# Mutations in a nanobody modelled against a putative transcriptional regulator

The target is a putative transcriptional regulator from Pyrobaculum aerophilum, of which the sequence may represent one domain. The site is mostly helical and centres on the N-terminal stretch, where leucines and a tyrosine form a nonpolar surface bordered by charged residues. The binder is a 121-residue nanobody (VHH).

Target sequence: MISDVLDRLLRAYRHMLIEKAVSMGLTELQLSALLAAAEGVNTVVKLADRLMVAQPTATDTLLALEKKGFITRHRVGKTTVIKLTEKGVKPSRR

Starting binder sequence: QVQLVESGGGLVQAGGSLRLSCAASGYGFDNYHMGWFRQAPGKEREGVAAMAKFGGITLYADSVKGRFTISRDKGKNTVYLQMDSLKPEDTATYYCAALAIRGGRVTVAQWGQGTQVTVSS

In silico complex, binder last:
Amino acid sequence: MISDVLDRLLRAYRHMLIEKAVSMGLTELQLSALLAAAEGVNTVVKLADRLMVAQPTATDTLLALEKKGFITRHRVGKTTVIKLTEKGVKPSRR
Amino acid sequence: QVQLVESGGGLVQAGGSLRLSCAASGYGFDNYHMGWFRQAPGKEREGVAAMAKFGGITLYADSVKGRFTISRDKGKNTVYLQMDSLKPEDTATYYCAALAIRGGRVTVAQWGQGTQVTVSS
Repeated sequence: MISDVLDRLLRAYRHMLIEKAVSMGLTELQLSALLAAAEGVNTVVKLADRLMVAQPTATDTLLALEKKGFITRHRVGKTTVIKLTEKGVKPSRR
Repeated sequence: QVQLVESGGGLVQAGGSLRLSCAASGYGFDNYHMGWFRQAPGKEREGVAAMAKFGGITLYADSVKGRFTISRDKGKNTVYLQMDSLKPEDTATYYCAALAIRGGRVTVAQWGQGTQVTVSS
């Protein structure tokens, strides 16, 4: 059945993301946001859409990443743009 | 949009091997998880193998585990399915697929056109 392989992929990928997030001191959502930012998703609106969360949730996630040193937020005109720090570019120190 | 073209199918004797290729064109290949699926006449399409876009995760249907290997060459935008120890029941049209995982769901973003594999006794 087509869904069995897809469901197993979903669970294995999510399990891997959770383990990686724990090793980096992040929640699953925070890690997903960091990975999206690394792919060029660099505004709150785009991030909220990509993660399928409300904009306030995306904002809180970015604030947590900024507090932990993985990103910085910069004002460019009327838009806040997200940039990765050196810590945010390197996935793990292990 | 990504476009997918399978190749490498054909007729092979039981116990033989084939290597299927899935050439991707268009932007975004690295952003997709990839899968191989098959459909025999009169049967529903079934998943054969899948590979996550990173992290080294591969998965196989129980019926092909140990015989089939999925791999990816990101430099060539190509996904492979190495099929060893082929059996007549592996006879099917084989499709590659680009897969997206968003919001706890997996969807097929694109299907290939398929390539026929026929395994004779």

All structures and binding outcomes here are computed, not measured. Numbering is sequential along each chain and follows no antibody scheme. Each candidate mutates the incumbent, the best binder so far, and is compared with it.

## Arginine 105 to lysine

In comparison to the incumbent, the binder carrying arginine 105 to lysine shows essentially no change in predicted affinity. Either side chain at this CDR3 position only grazes target Leu10, and the positive charge is preserved. The mutation is not kept.

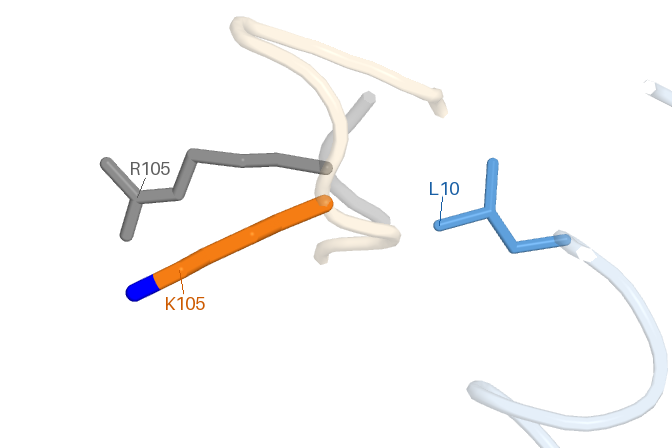
Arginine 105 to lysine beside target Leu10, with the old binder overlaid on the new pose; in close-ups, old side chains are gray, new ones orange and target residues blue. These views use one predicted model apiece and draw its polar contacts as dashes; the discussion ignores those that don't recur across predictions.

## Glycine 55 to threonine

Glycine 55 to threonine is evaluated for its effect on binding, and the prediction is strongly unfavorable. Gly55 in CDR2 brushes target Met16, whereas the candidate cannot be placed reliably and is dropped. A short, β-branched side chain may constrain the loop while offering little nonpolar surface in return.

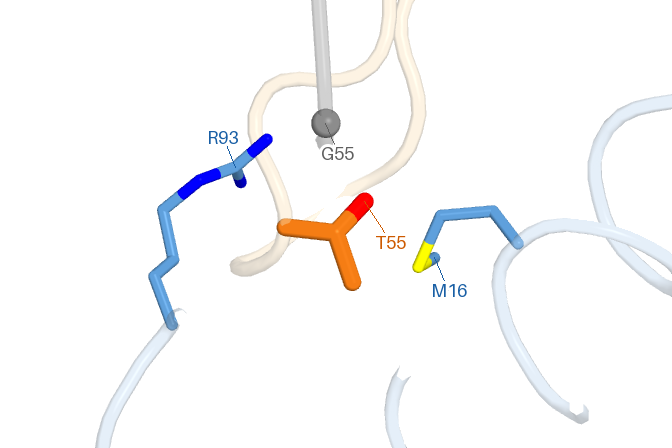
Glycine 55 to threonine, with target Met16 and Arg93.

## Histidine 33 to tyrosine and lysine 53 to tyrosine

Introduced together, histidine 33 to tyrosine and lysine 53 to tyrosine give a predicted affinity that is severely compromised. His33 in CDR1 rests against target Leu9 and Tyr13, and Lys53 in CDR2 skims that same tyrosine. The candidate has no dependable binding geometry and is discarded. The bulky rings may crowd the interface, but neither can be blamed individually.

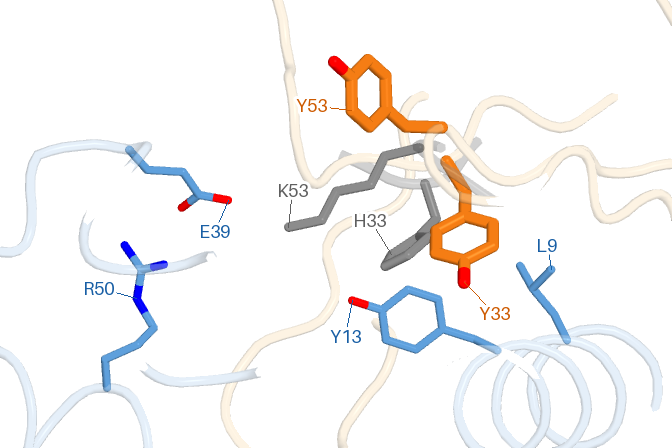
Histidine 33 and lysine 53 to tyrosine, with target Leu9, Tyr13, Glu39 and Arg50.

## Alanine 52 to asparagine

For alanine 52 to asparagine, predicted binding deteriorates relative to the incumbent. Ala52 in CDR2 makes marginal contact with target Leu9 and Tyr13, and the candidate's placement is uncertain. A larger, polar group plausibly fits poorly beside this surface. Alanine stays.

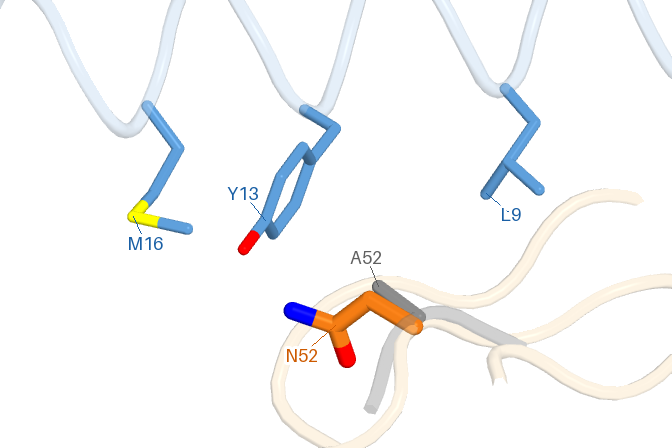
Alanine 52 to asparagine, overlaid on the earlier pose, with target Leu9, Tyr13 and Met16.

## Alanine 52 to valine and lysine 53 to aspartate

The binder carrying alanine 52 to valine and lysine 53 to aspartate shows a predicted loss of affinity. Both original residues lie at the edge of target Tyr13, and no reliable complex emerges after the change. Added bulk and charge reversal cannot be separated here, and neither is retained.

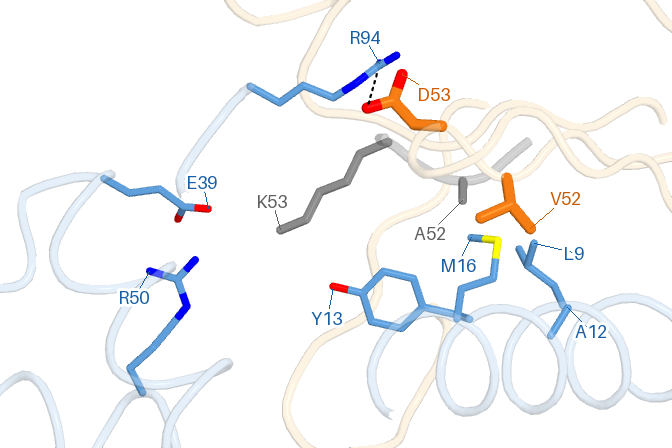
Alanine 52 to valine and lysine 53 to aspartate, with target residues including Leu9, Tyr13 and Glu39.

## Alanine 52 to arginine

The computed verdict on alanine 52 to arginine is unfavorable. A long, charged side chain replaces the methyl group near target Leu9 and Tyr13, and the binding mode is left unresolved. Limited room would account for this result and the earlier ones at this position. The incumbent stands.

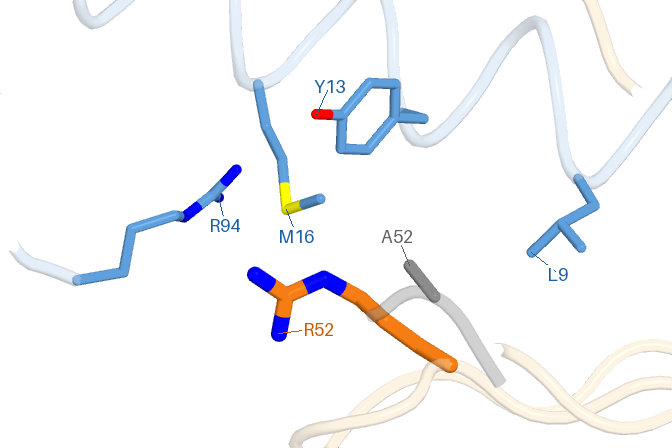
Alanine 52 to arginine, with target Leu9, Tyr13, Met16 and Arg94.

## Leucine 59 to phenylalanine and arginine 102 to leucine

With leucine 59 to phenylalanine and arginine 102 to leucine, predicted affinity is compromised. Leu59 in CDR2 lies against target Arg8 and Leu9, while Arg102 in CDR3 has no persistent partner in this incumbent. The candidate is not docked with confidence, leaving the cause open, and both mutations are dropped.

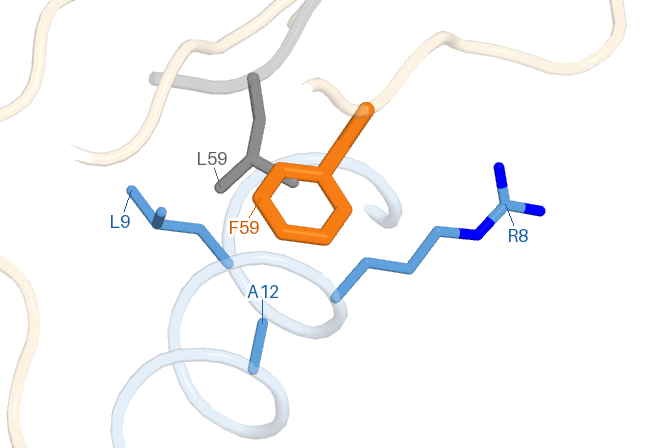
Leucine 59 to phenylalanine, with target Arg8, Leu9 and Ala12.

## Isoleucine 101 to phenylalanine

For isoleucine 101 to phenylalanine, predicted binding persists essentially unchanged. Ile101 in CDR3 contacts target Leu10 and Tyr13, and the ring keeps these while also reaching target Leu9 and Glu39. The wider footprint brings no evident benefit, so isoleucine remains.

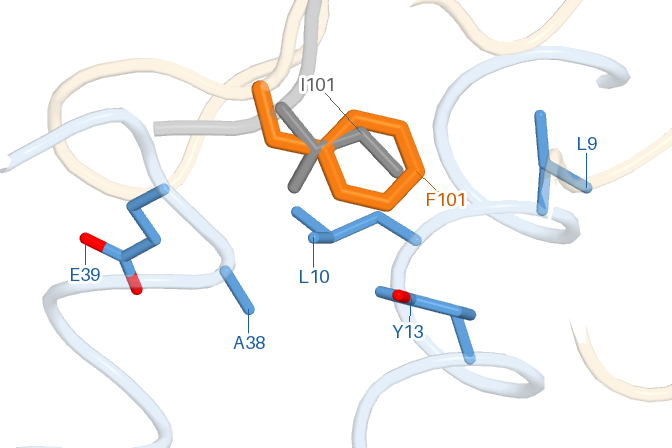
Isoleucine 101 to phenylalanine, with the old binder overlaid and target residues including Leu9, Leu10, Tyr13 and Glu39.

## Isoleucine 57 to valine

Against the incumbent, the binder carrying isoleucine 57 to valine shows lower predicted affinity. Ile57 in CDR2 sits against target Ala12, Tyr13 and Met16, but the candidate has no well-defined placement and is set aside. Shortening the side chain may leave this nonpolar patch underfilled.

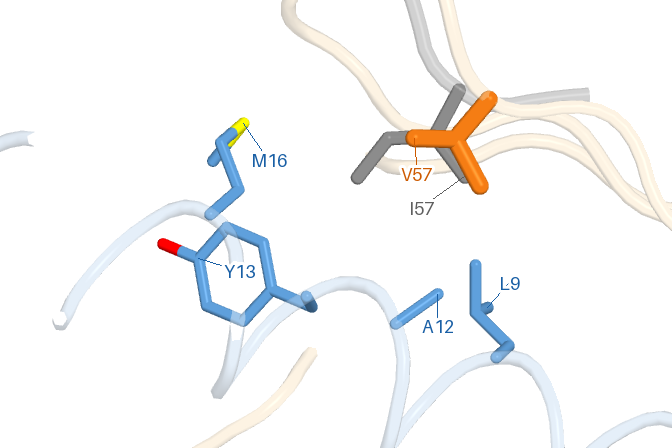
Isoleucine 57 to valine, with target Leu9, Ala12, Tyr13 and Met16.

## Leucine 99 to tyrosine

Leucine 99 to tyrosine is predicted to be unfavorable for binding. Leu99 in CDR3 meets target Leu6, whereas the candidate yields no trustworthy complex. A rigid ring with a hydroxyl may suit this aliphatic contact poorly, and the mutation is not adopted.

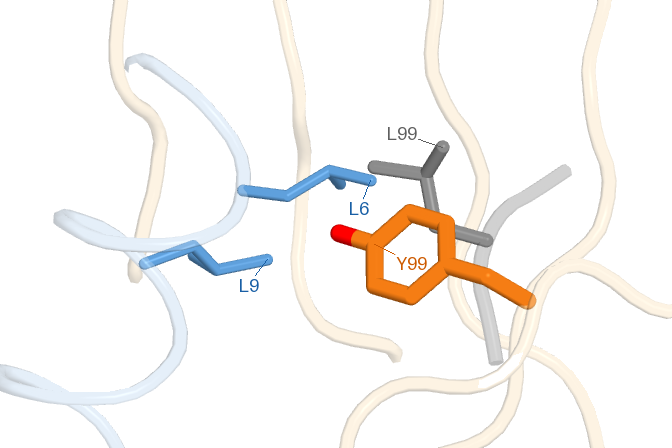
Leucine 99 to tyrosine, with target Leu6 and Leu9.

## Tyrosine 27 to glutamine and glycine 55 to phenylalanine

Introduced together, tyrosine 27 to glutamine and glycine 55 to phenylalanine improve predicted affinity. Position 27 in CDR1 has no stable target contact before or after. Where Gly55 only brushed target Met16, Phe55 spreads across target Tyr13, Met16, Leu17 and Lys20. Binder Phe54 also gains target Arg94, while binder His33 loses target Leu9 and binder Ile101 loses target Leu10.

Covering nonpolar helix surface beyond threonine's reach is a plausible explanation, although neither mutation is tested alone. Both enter the incumbent.

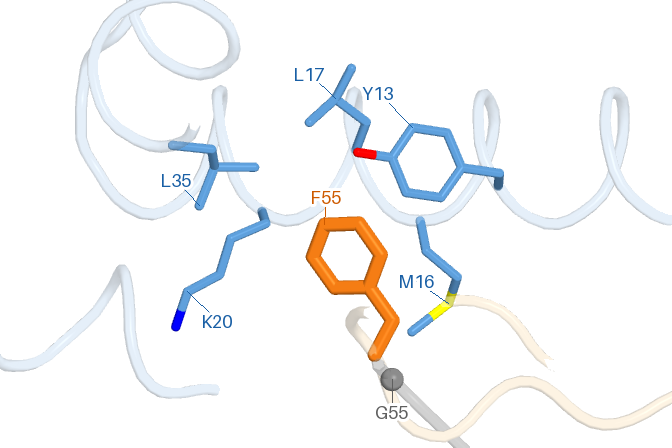
Glycine 55 to phenylalanine, with target Tyr13, Met16, Leu17, Lys20 and Leu35.

## Phenylalanine 55 to tryptophan

For phenylalanine 55 to tryptophan, predicted binding deteriorates. The indole keeps the phenyl ring's partners and adds target Val89. Binder Phe54, however, trades target Leu35 and Arg94 for Glu86, and binder Lys53 loses a salt bridge to target Glu39. Despite gains elsewhere, including a bridge from binder Lys74 to target Glu86, the larger ring appears to unsettle its neighbours. Phe55 stays.

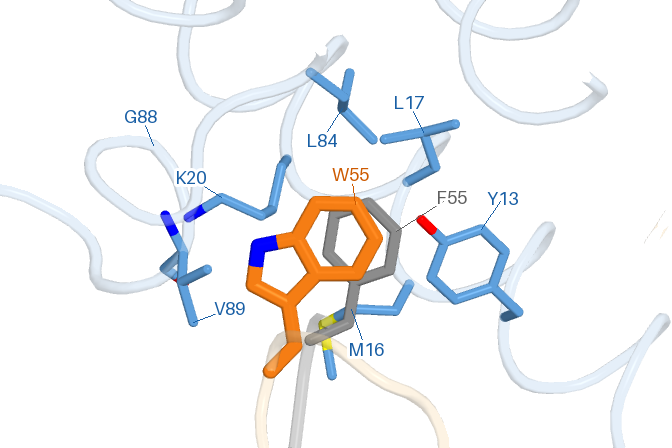
Phenylalanine 55 to tryptophan, with the old binder overlaid and target residues including Tyr13, Met16, Leu17, Lys20 and Val89.

## Alanine 52 to tyrosine

The binder carrying alanine 52 to tyrosine shows a large predicted loss of affinity. Alanine's light contact with target Leu9 and Tyr13 gives way to an indeterminate binding mode, again consistent with a cramped position. The candidate is discarded.

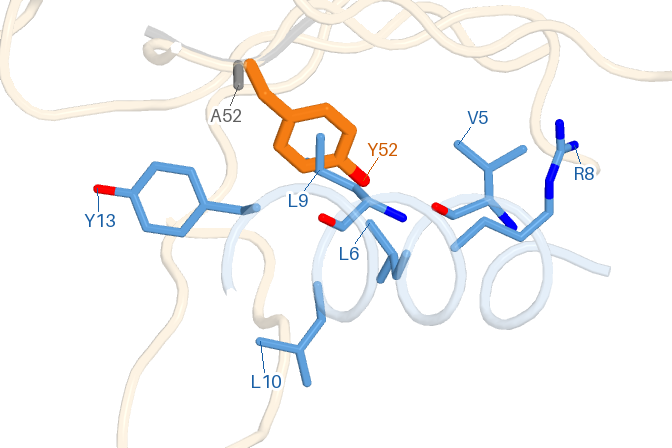
Alanine 52 to tyrosine, overlaid on the earlier pose, with target residues including Leu6, Leu9 and Tyr13.

## Valine 106 to isoleucine

The computed effect of valine 106 to isoleucine on binding is favorable. Val106 in CDR3 touches target Leu6 and Leu10, and isoleucine extends the contact to target Leu9. Binder Ile101 regains target Leu10, although binder Phe54 leaves target Arg94. The extra carbon probably fills space among the leucines while preserving β-branching. Ile106 is carried forward.

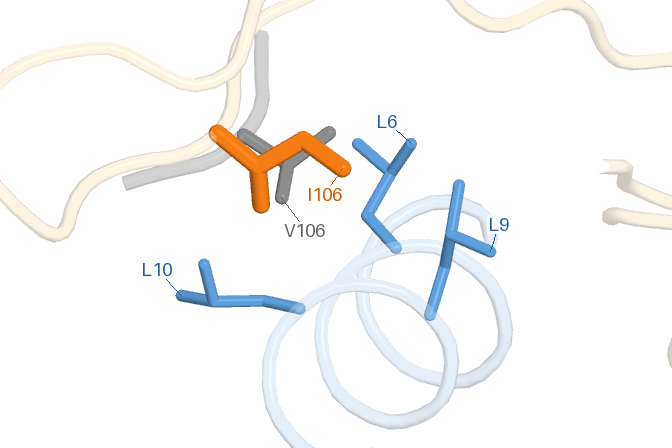
Valine 106 to isoleucine, with target Leu6, Leu9 and Leu10.

## Glycine 104 to lysine

Introduced into CDR3, glycine 104 to lysine gives an improved predicted affinity. Gly104 only skims target Leu10, whereas Lys104 lies along target Arg14, and binder Arg105 gains contact with target Met52. The added packing may outweigh the repulsion between lysine and arginine, but the contacts do not fully explain the result. Lys104 joins the incumbent.

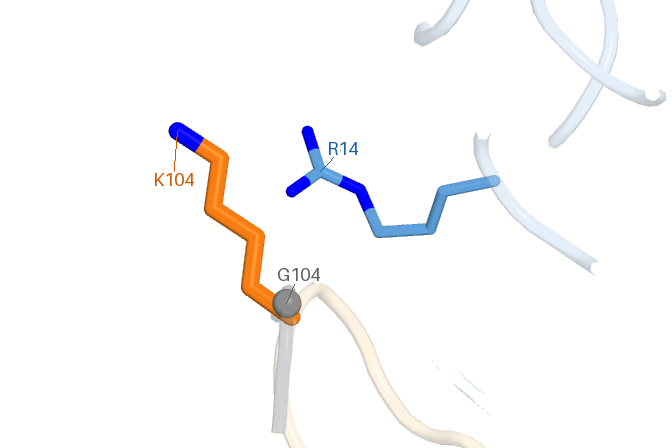
Glycine 104 to lysine, with target Arg14.

## Isoleucine 101 to phenylalanine and arginine 102 to valine

For isoleucine 101 to phenylalanine with arginine 102 to valine, predicted binding weakens. Phe101 adds target Leu9 to Leu10 and Tyr13. In this incumbent, Arg102 forms a salt bridge with target Asp49 and a hydrogen bond to its backbone; valine loses both, keeping only the contact with target Met52. Some contacts appear elsewhere, but the bridge from binder Lys53 to target Glu39 disappears, as does the packing of binder Lys104 and Arg105.

Since Phe101 alone is neutral in the starting binder, losing the arginine is the likelier cause, though it is not isolated. Neither mutation is kept.

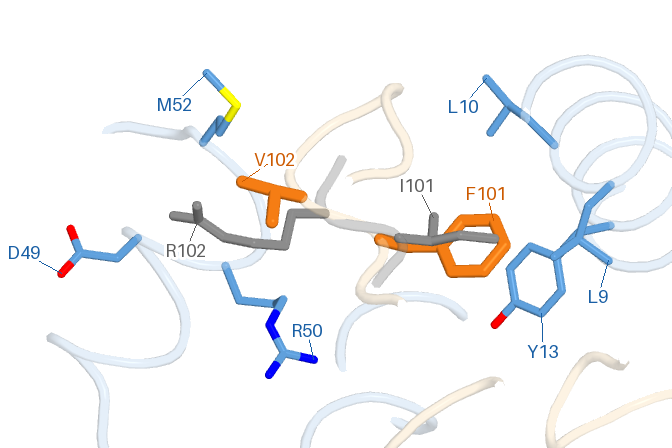
Isoleucine 101 to phenylalanine and arginine 102 to valine, with target residues including Leu9, Tyr13, Asp49 and Met52.

## Alanine 52 to valine

The binder carrying alanine 52 to valine alone shows a steep predicted loss of affinity. Valine presses on target Tyr13, which alanine only grazes. Binder Phe54 shifts from that tyrosine to target Glu39, which loses its contact with binder Asn31 and its salt bridge with binder Lys53. Even modest bulk seems to displace CDR2, so Ala52 remains.

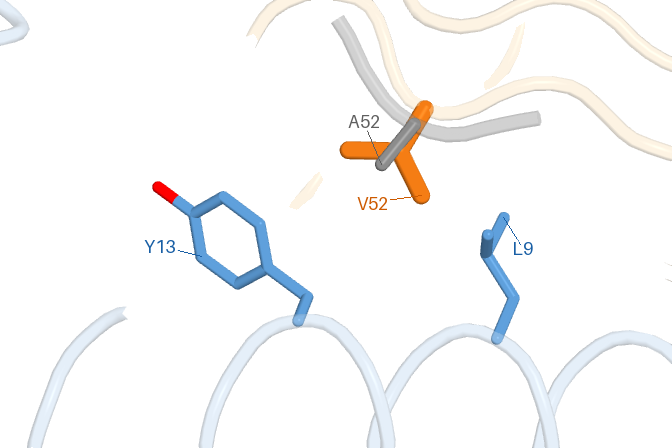
Alanine 52 to valine, with target Leu9 and Tyr13.

## Leucine 59 to proline

Leucine 59 to proline is computed to be unfavorable for binding and is not retained. Proline still contacts target Arg8 and Leu9. Binder Asp62 gains a salt bridge to target Arg8 and binder Phe37 reaches target Leu6, but binder Arg45 loses its packing against target Ile2 and binder Arg102 its bridge to target Asp49. Proline's backbone restriction may shift how the binder sits.

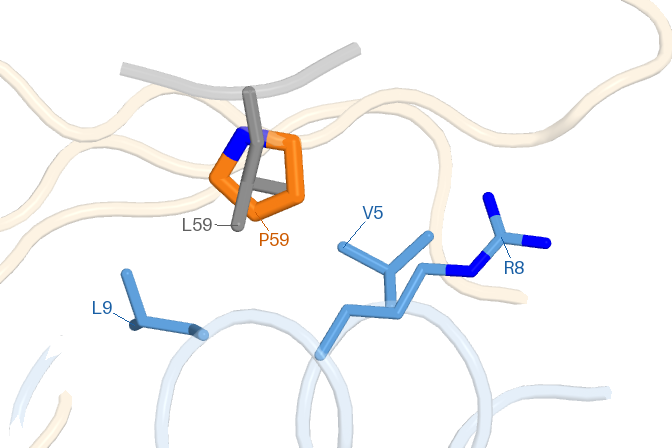
Leucine 59 to proline, with target Val5, Arg8 and Leu9.

## Histidine 33 to asparagine and leucine 99 to isoleucine

Together, histidine 33 to asparagine and leucine 99 to isoleucine give an improved predicted affinity. Asn33 gives up histidine's contact with target Tyr13 and only brushes target Leu9. Ile99 keeps target Leu6 and adds Leu9, while binder Phe37 gains target Leu6. The binder may seat more closely against the leucines, although the mutations' contributions cannot be separated. Both are kept.

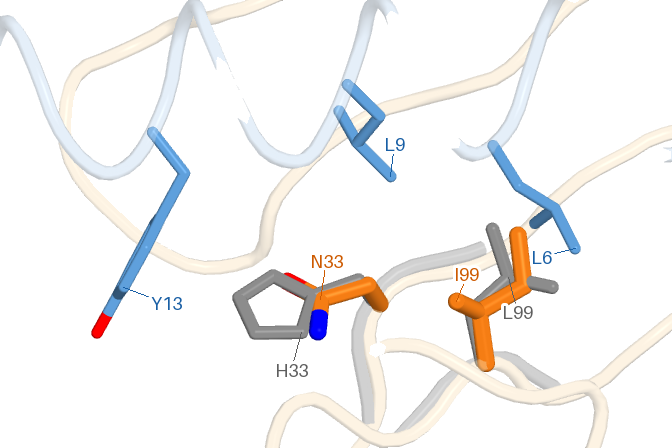
Histidine 33 to asparagine and leucine 99 to isoleucine, with target Leu6, Leu9 and Tyr13.

## The resulting binder

The best design carries Gln27, Asn33, Phe55, Ile99, Lys104 and Ile106. Its predicted binding is far better than that of the starting binder, and its modelled interface is moderately confident.

Final binder sequence: QVQLVESGGGLVQAGGSLRLSCAASGQGFDNYNMGWFRQAPGKEREGVAAMAKFFGITLYADSVKGRFTISRDKGKNTVYLQMDSLKPEDTATYYCAAIAIRGKRITVAQWGQGTQVTVSS

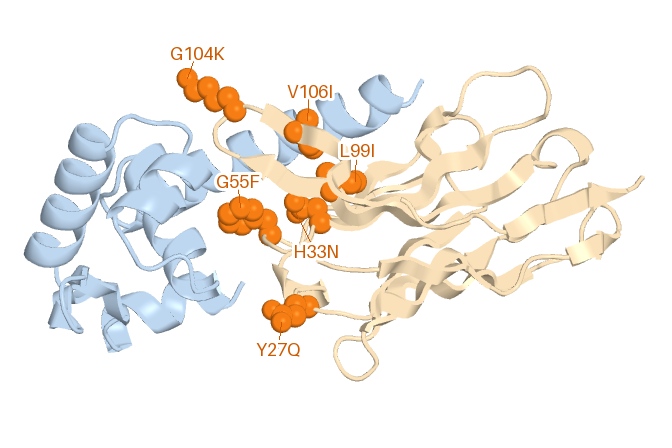
The whole final complex, with the target pale blue, the binder pale orange and side chains that differ from the start as orange spheres.

## What the predictions favor

The predictions favor close nonpolar coverage of the target's N-terminal helix. Aliphatic binder residues at 99, 101 and 106 cover target Leu6, Leu9 and Leu10, with isoleucine preferred to valine at 106 and no advantage for phenylalanine at 101. Binder Phe55 and Ile57 cover the patch around target Tyr13 and Met16, supported by Phe54, while binder Leu59 meets target Arg8 and Leu9. Framework Phe37, Arg45 and Trp111 hold target Ile2.

Around this core, the models favor keeping binder Lys53 and Arg102 opposite target Glu39 and Asp49, although neither is mutated alone. They also prefer lysine to glycine at 104, despite the neighbouring positive charge.

The changes to avoid are added bulk at binder position 52, where every replacement for alanine lowers predicted affinity, along with threonine or tryptophan at 55, valine at 57, proline at 59 and tyrosine at 99. Extra contact appears useful chiefly when it leaves the surrounding packing and salt bridges in place.